User: What is the target, and where does the antibody sit on it?

Reply: It is a nucleoside 2-deoxyribosyltransferase from Prevotellaceae. The antibody Fv covers a largely helical surface and neighbouring loops. Structures and outcomes alike come from computation, not from any assay.

User: Here is the target sequence: MKNKCYVSGPISGKGLNERRKAFKAAQVMLEAAGYEVVNPMENGLPSEASTNQHMKRDIQLLTECDAIFMMDKWNHSQGCYTEFMVATAIGCEIIFESNMSEIELGENKRFKTIFR

And the starting heavy and light chains: VH: QVQLVQSGAEVKKPGSSVKVSCKASGGDFEMSNIGWVRQAPGQGLEWVGSVIVLIDLTNYARKFQGRVTITADKSSNIAYMELTSLRFEDTAVYYCARQDYLDSEDPDDNWPGAMYVWGQGTTVTVSS VL: QSALTQPPSASGSPGQSVTISCTGTYNSNIFWSFLSWYQQHAGKVPKLMIFEVSKRPSGVPDRFSGSKSGNTASLTVSGLQAEDEADYYCSSLDLETAHNVFGGGTKLTVL

A model of the two together, with the target as the first chain:
Amino acid sequence: MKNKCYVSGPISGKGLNERRKAFKAAQVMLEAAGYEVVNPMENGLPSEASTNQHMKRDIQLLTECDAIFMMDKWNHSQGCYTEFMVATAIGCEIIFESNMSEIELGENKRFKTIFR
Amino acid sequence: QVQLVQSGAEVKKPGSSVKVSCKASGGDFEMSNIGWVRQAPGQGLEWVGSVIVLIDLTNYARKFQGRVTITADKSSNIAYMELTSLRFEDTAVYYCARQDYLDSEDPDDNWPGAMYVWGQGTTVTVSS
Amino acid sequence: QSALTQPPSASGSPGQSVTISCTGTYNSNIFWSFLSWYQQHAGKVPKLMIFEVSKRPSGVPDRFSGSKSGNTASLTVSGLQAEDEADYYCSSLDLETAHNVFGGGTKLTVL
Repeated sequence: MKNKCYVSGPISGKGLNERRKAFKAAQVMLEAAGYEVVNPMENGLPSEASTNQHMKRDIQLLTECDAIFMMDKWNHSQGCYTEFMVATAIGCEIIFESNMSEIELGENKRFKTIFR
Repeated sequence: QVQLVQSGAEVKKPGSSVKVSCKASGGDFEMSNIGWVRQAPGQGLEWVGSVIVLIDLTNYARKFQGRVTITADKSSNIAYMELTSLRFEDTAVYYCARQDYLDSEDPDDNWPGAMYVWGQGTTVTVSS
Repeated sequence: QSALTQPPSASGSPGQSVTISCTGTYNSNIFWSFLSWYQQHAGKVPKLMIFEVSKRPSGVPDRFSGSKSGNTASLTVSGLQAEDEADYYCSSLDLETAHNVFGGGTKLTVL
């Protein structure tokens, strides 16, 4: 039985093609590590859907997951911050992208990282 | 322009409750995070809790768990903090603050969690 | 007791530099990229001076700078001026609980 892992990363203010590639790269890496991946860039809503509609759908998907993967620069995104807060509240395993762990977490080694 | 205006000062007896309001103007209240911070006389800043308005997700400091309730009314753009079973040590100024990101010239500085816009504070005095 | 420890006071003469420290305490899960500094003059509301360790909001003078080394963040006030006399608080996020935390505050005195 595979753990489901939600991919959390910044989308707004970036080129959509670059963001889809970045989320797909994270997905491929997590699948190789044995996770079933939930990619919010594939949440089924049309591109015209409001930020609120996307966020609500993404939260629904996240609540079905066992883990969350926090991509680099997640801490610059209100959406990722909201996802982090939900993940903490529901007890998800929290996984950080490797470039973040040494700068962001300092000497704390309680959290899992996957190197990129 | 985002502004937060809080309700007026309150004098309460021990064992009672207080409900402080925080009215937001400007910006998108539904997409906001509202934090609450208190400061007892002569003391430092102490985080009380917060609400992510869109999904009504609250988070409370352990010290206040069970005594505090933070809510948001999307129709009126008002957040509330209610503190029950008041004690003398709850005498403090209570601030609300927006934890949404601030005005920065760098578009990559869309930084949540920092408290950039503060209400004016509400003095709550607990005395018999 | 806070997960962030600050000295209770600091002082300097006009024109000098003063550094205020903010150290993560034992068993804390401080997420340092959320590290912020607030200035509070007596009787006033706090003001955000530094976010993300070292960045300044619009309008904050560059003589206020932030840095981090290991488990300690620092606020440096250079070219010290009389109006810099205030209380200074560091703040961040505890990653395990998602709680905001504040340091105990440092009273900066300009001599």

Numbering runs sequentially along each chain. What does heavy L57K, in CDR-H2, do?

Reply: It brings a large predicted loss. Heavy L57 rests against target M85 and V86, whereas lysine only grazes target A89. The pose shifts, and heavy N59 also leaves target M85. This nonpolar patch probably suits a charged side chain poorly.

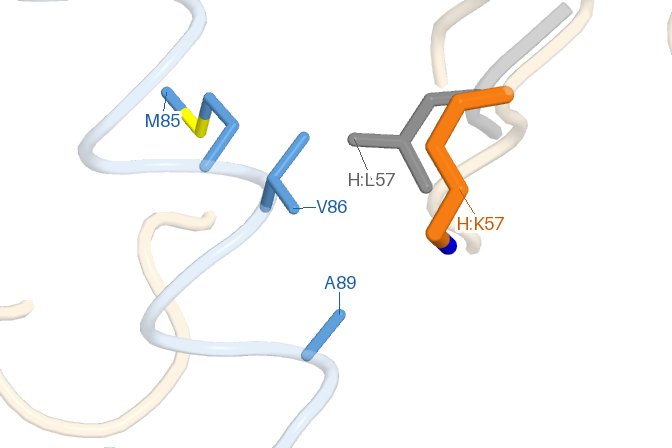
Heavy L57K near target M85, V86 and A89, with the old side chain gray, the new one orange and target residues blue. Dashes in these pictures mark polar contacts in a single prediction; the text goes by what most predictions agree on, which may be fewer bonds.

User: What about heavy L54Y in CDR-H2 with heavy W111L in CDR-H3?

Reply: Predicted binding is essentially unchanged. Heavy L54 touches target N52, M55 and K56, and tyrosine retains just M55. At heavy 111, leucine keeps target N75 but gives up H76. Heavy E30 also loses its hydrogen bond to target N52. These contacts seem dispensable here, but with no gain the starting design remains the incumbent.

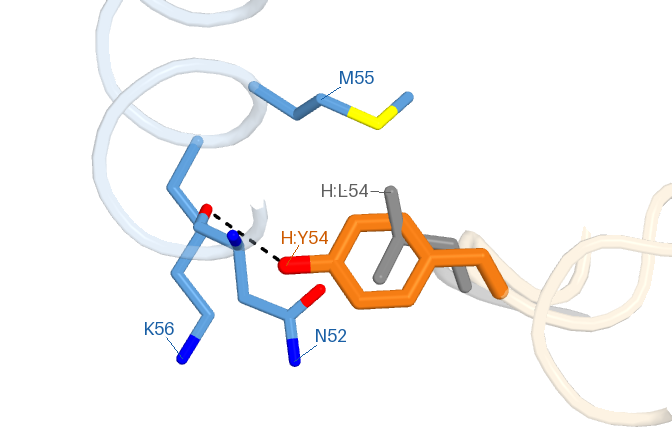
Heavy L54Y beside target N52, M55 and K56.

User: And light F31Y in CDR-L1 with light L93F in CDR-L3?

Reply: The pair is predicted to be neutral. Tyrosine preserves the contacts of light F31 with target W74 and M100, adding a hydrogen bond to W74. Light L93 only skims target Y81 and F84, while phenylalanine lies against both and M85. The extra contacts bring no clear advantage, so neither edit is kept.

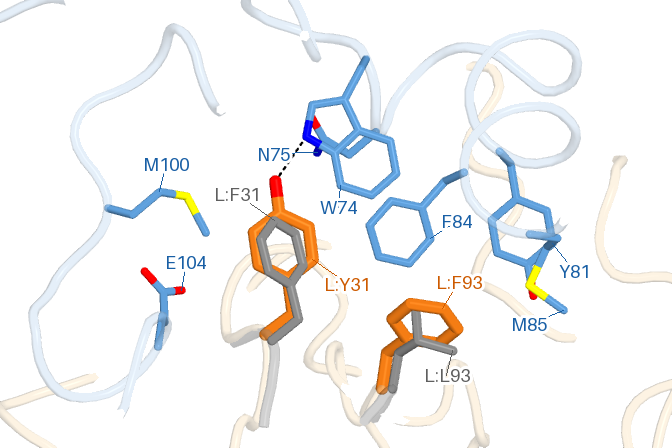
Light F31Y and L93F among target W74, Y81, F84, M85 and M100.

User: How does heavy D100N, in CDR-H3, fare?

Reply: This design is a better predicted binder and becomes the incumbent. The aspartate has no stable target contact, but asparagine sits against target Q78 and hydrogen-bonds to it. An uncharged amide can donate as well as accept hydrogen bonds, which may suit the glutamine. Elsewhere, heavy I55 meets target T82 and light N29 bonds to the backbone of target E104 and L105, so the benefit may be partly indirect.

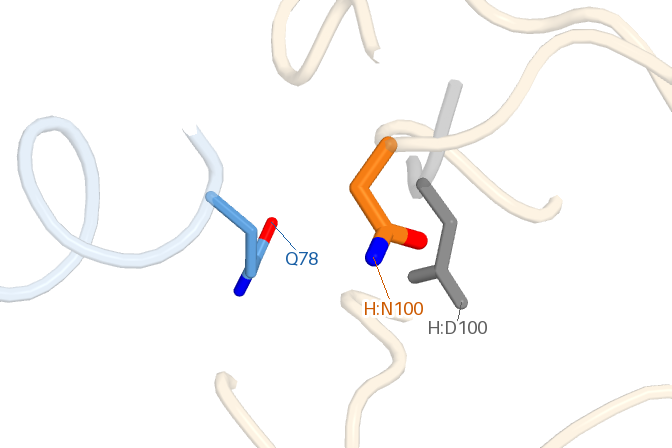
Heavy D100N next to target Q78.

User: What happens with light N100W, in CDR-L3?

Reply: Predicted binding stays about level. The asparagine hardly reaches target Y81, whereas tryptophan leans on it and forms a hydrogen bond. However, light N29 and W32 lose their bonds to target E104, which may offset that. The incumbent stands.

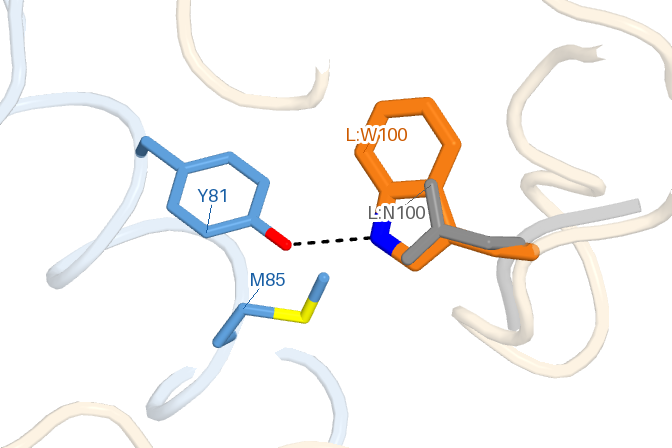
Light N100W with target Y81 and M85.

User: And heavy I55V in CDR-H2 with heavy P112A in CDR-H3?

Reply: Together they are predicted to be deleterious. Valine still touches target T82, as isoleucine does. Heavy P112 nestles against target H76, S77 and Y81; alanine keeps only Y81 and adds a backbone bond to target N75. The light chain's bonds to target E104 and L105 also go. Losing proline's rigid ring could loosen CDR-H3, though neither edit can be blamed alone.

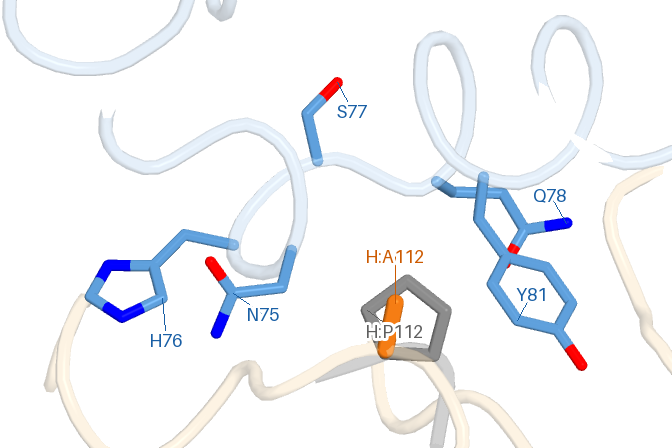
Heavy P112A near target N75, H76, S77 and Y81.

User: What does light S33K do in CDR-L1?

Reply: Predicted binding is reduced. The serine only brushes target N75 and E104. Lysine reaches target M100, but light N29 and W32 lose their hydrogen bonds to the target E104–L105 stretch. The longer side chain may unsettle the way this loop lies on the target.

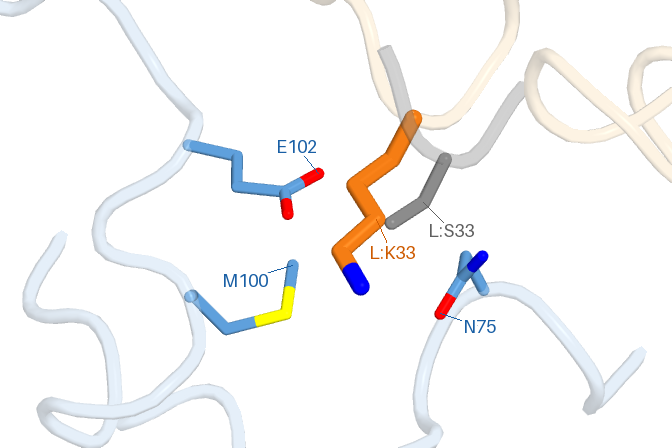
Light S33K near target N75, M100 and E102.

User: How about light N29D in CDR-L1, combined with light N100W?

Reply: There is no clear predicted gain or loss, so both are left behind. Light N29 bonds to the backbone of target E104 and L105; aspartate instead touches L105 and bonds to the backbone of target G106. Tryptophan again engages target Y81. Since light N100W is also neutral alone, the aspartate appears tolerated, perhaps because it finds another backbone partner.

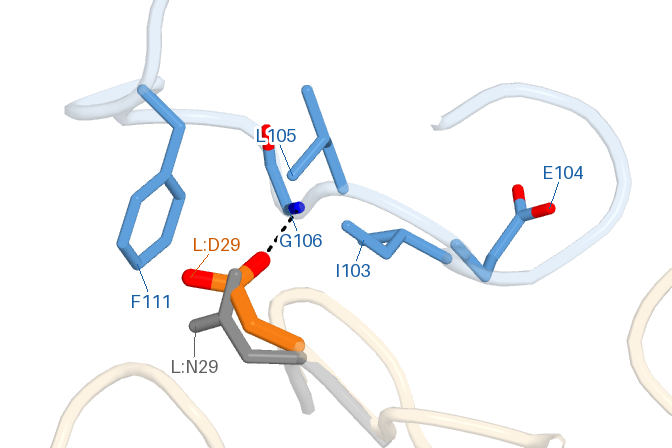
Light N29D along target E104, L105 and G106.

User: What about heavy N33R, in CDR-H1?

Reply: That makes a much poorer predicted binder. Heavy N33 hydrogen-bonds to target Q78 and touches Y81. Arginine does neither and lies against target M85 instead. The pose moves, pulling heavy E30 and L54 off target N52. A long, charged side chain probably cannot fit where the compact amide sits.

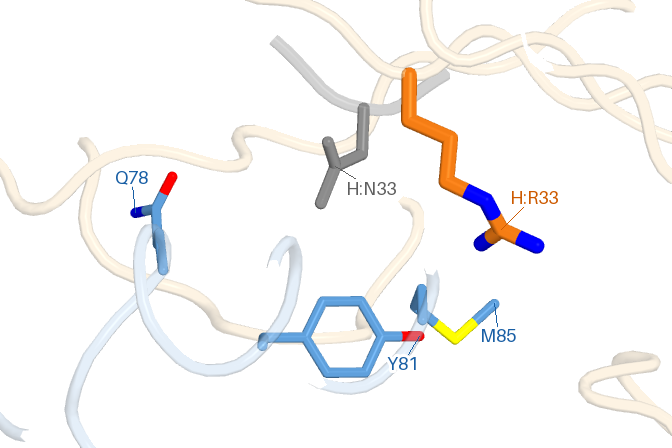
Heavy N33R with target Q78, Y81 and M85.

User: And light F34V in CDR-L1 with light L95K in CDR-L3?

Reply: Predicted binding falls sharply, and the complex has no reliable arrangement from which to read new contacts. In the incumbent, light F34 meets target N75 and Y81, while light L95 sits among target W74, F84, F96 and F111. Shrinking the former and putting a charge into that aromatic cluster could both hurt, but their shares cannot be separated.

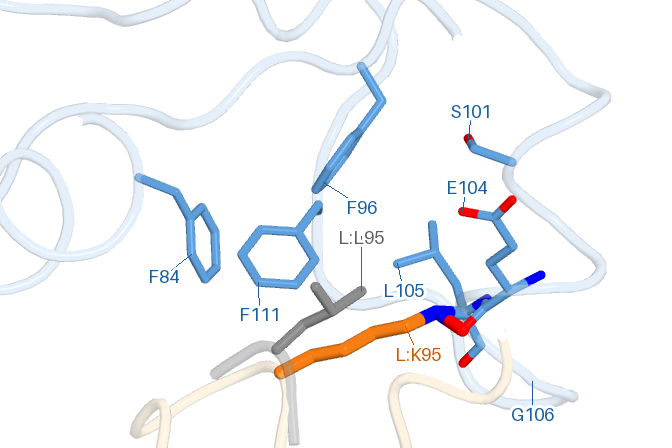
Light L95K with target F84, F96, E104 and F111.

User: What comes of heavy L102P in CDR-H3 with light L93F?

Reply: A predicted gain, and both edits enter the incumbent. Neither leucine nor proline at heavy 102 holds a target contact. Phenylalanine at light 93 turns a glancing approach to target Y81 and F84 into close contact. Meanwhile, heavy M31 and N110 engage target Q78, and heavy W111 forms a backbone bond with target H76. Proline may favor a helpful CDR-H3 shape, especially as light L93F appears earlier in a neutral pair, but neither edit is tested alone.

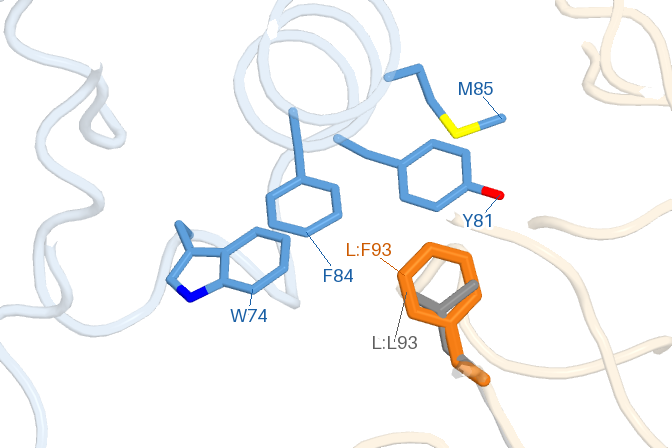
Light L93F beside target W74, Y81, F84 and M85.

User: What about heavy I55K with light F93R?

Reply: The pair is predicted to be strongly deleterious. Heavy 55 trades its contact with target T82 for a hydrogen bond to Q78. Light 93 leaves target Y81 and F84 and bonds to the backbone of target N75. The antibody adopts a different pose, suggesting that these polar bonds cannot replace the nonpolar fit.

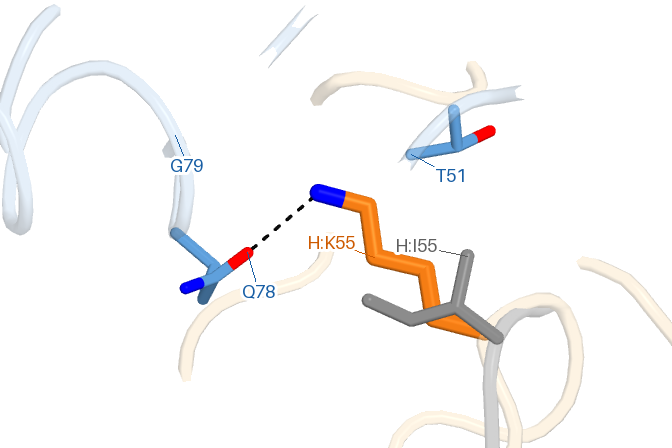
Heavy I55K near target T51, Q78 and G79, with the old binder laid onto the new pose.

User: And heavy W111Y with light E96I in CDR-L3?

Reply: Predicted binding is greatly reduced. Heavy W111 lies against target H76 and shares a backbone bond with it, while tyrosine holds no lasting contact. Light E96 bonds through its backbone to target R110, which isoleucine scarcely reaches. The pose shifts, and heavy P107 and D108 lose contacts too. Leucine at heavy 111 is tolerated in an earlier pair, so tryptophan is not necessarily essential, and either edit could be responsible.

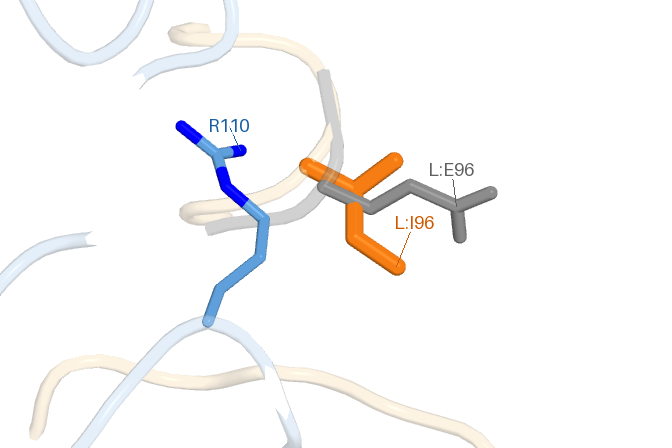
Light E96I beside target R110, with the old binder laid onto the new pose.

User: What does heavy D108T do in CDR-H3?

Reply: It causes a large predicted loss. Heavy D108 tucks against target P10, I11 and S12, hydrogen-bonding to the backbone of I11 and S12 and to the side chains of S12 and S77. Threonine keeps none of this, and nearby backbone bonds to target H76 and Q78 disappear. The carboxylate probably anchors CDR-H3 by accepting bonds that a shorter, neutral side chain cannot.

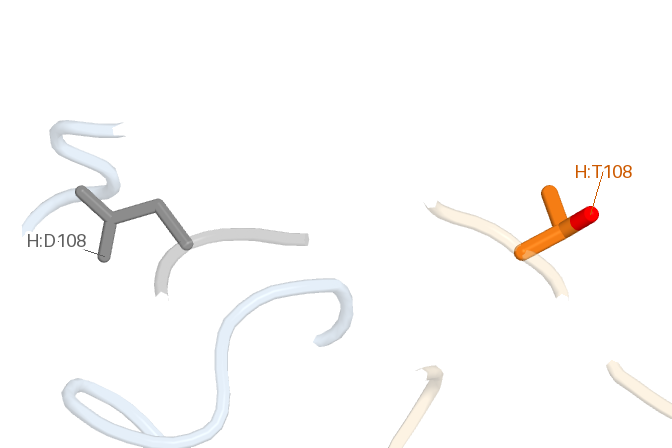
Heavy D108T, with the old binder laid onto the new pose and no target residue close enough to draw.

User: And light F31Y by itself?

Reply: It is predicted to be neutral, so the incumbent stays. Both rings touch target W74, N75 and M100, and the hydroxyl seems to add little.

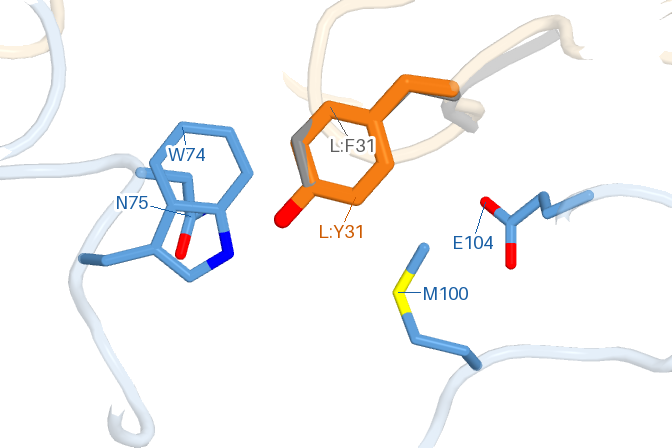
Light F31Y among target W74, N75, M100 and E104.

User: Which design is best overall?

Reply: The one carrying heavy D100N, heavy L102P and light L93F. It is a far better predicted binder than the start, with a confidently modelled interface.

Its sequences are: VH: QVQLVQSGAEVKKPGSSVKVSCKASGGDFEMSNIGWVRQAPGQGLEWVGSVIVLIDLTNYARKFQGRVTITADKSSNIAYMELTSLRFEDTAVYYCARQNYPDSEDPDDNWPGAMYVWGQGTTVTVSS VL: QSALTQPPSASGSPGQSVTISCTGTYNSNIFWSFLSWYQQHAGKVPKLMIFEVSKRPSGVPDRFSGSKSGNTASLTVSGLQAEDEADYYCSSFDLETAHNVFGGGTKLTVL

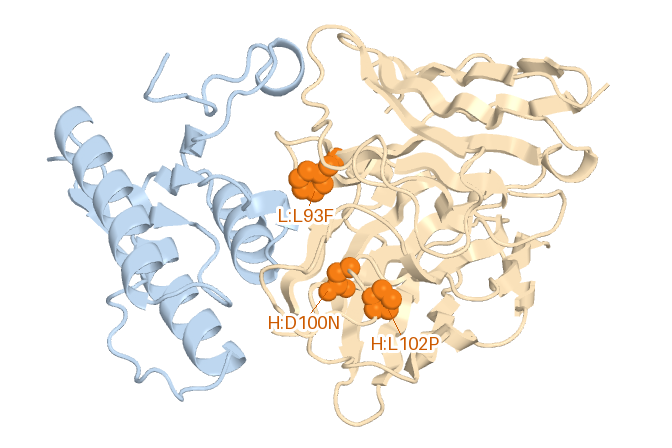
The whole final complex, with the target pale blue, the binder pale orange and side chains that differ from the start as orange spheres.

User: What does this target want from a binder?

Reply: The predictions favor compact polar side chains at its polar sites: aspartate at heavy 108 for the target P10–S12 loop and S77, and asparagine at heavy 33 for target Q78. They also prefer asparagine to aspartate at heavy 100, although its Q78 contact does not persist in the final model.

On the nonpolar surfaces they favor leucine at heavy 57 against target M85. Evidence from paired edits also supports isoleucine at heavy 55 by target T82, phenylalanines at light 34 and 93 around target Y81, leucine at light 95 in the aromatic cluster, and prolines at heavy 102 and 112. Light 31 accepts phenylalanine or tyrosine.

Avoid shortening or neutralizing heavy D108 with threonine, and avoid long positive side chains at these contact positions: every design introducing lysine or arginine is a poorer predicted binder. Extra contacts alone do not guarantee a predicted gain.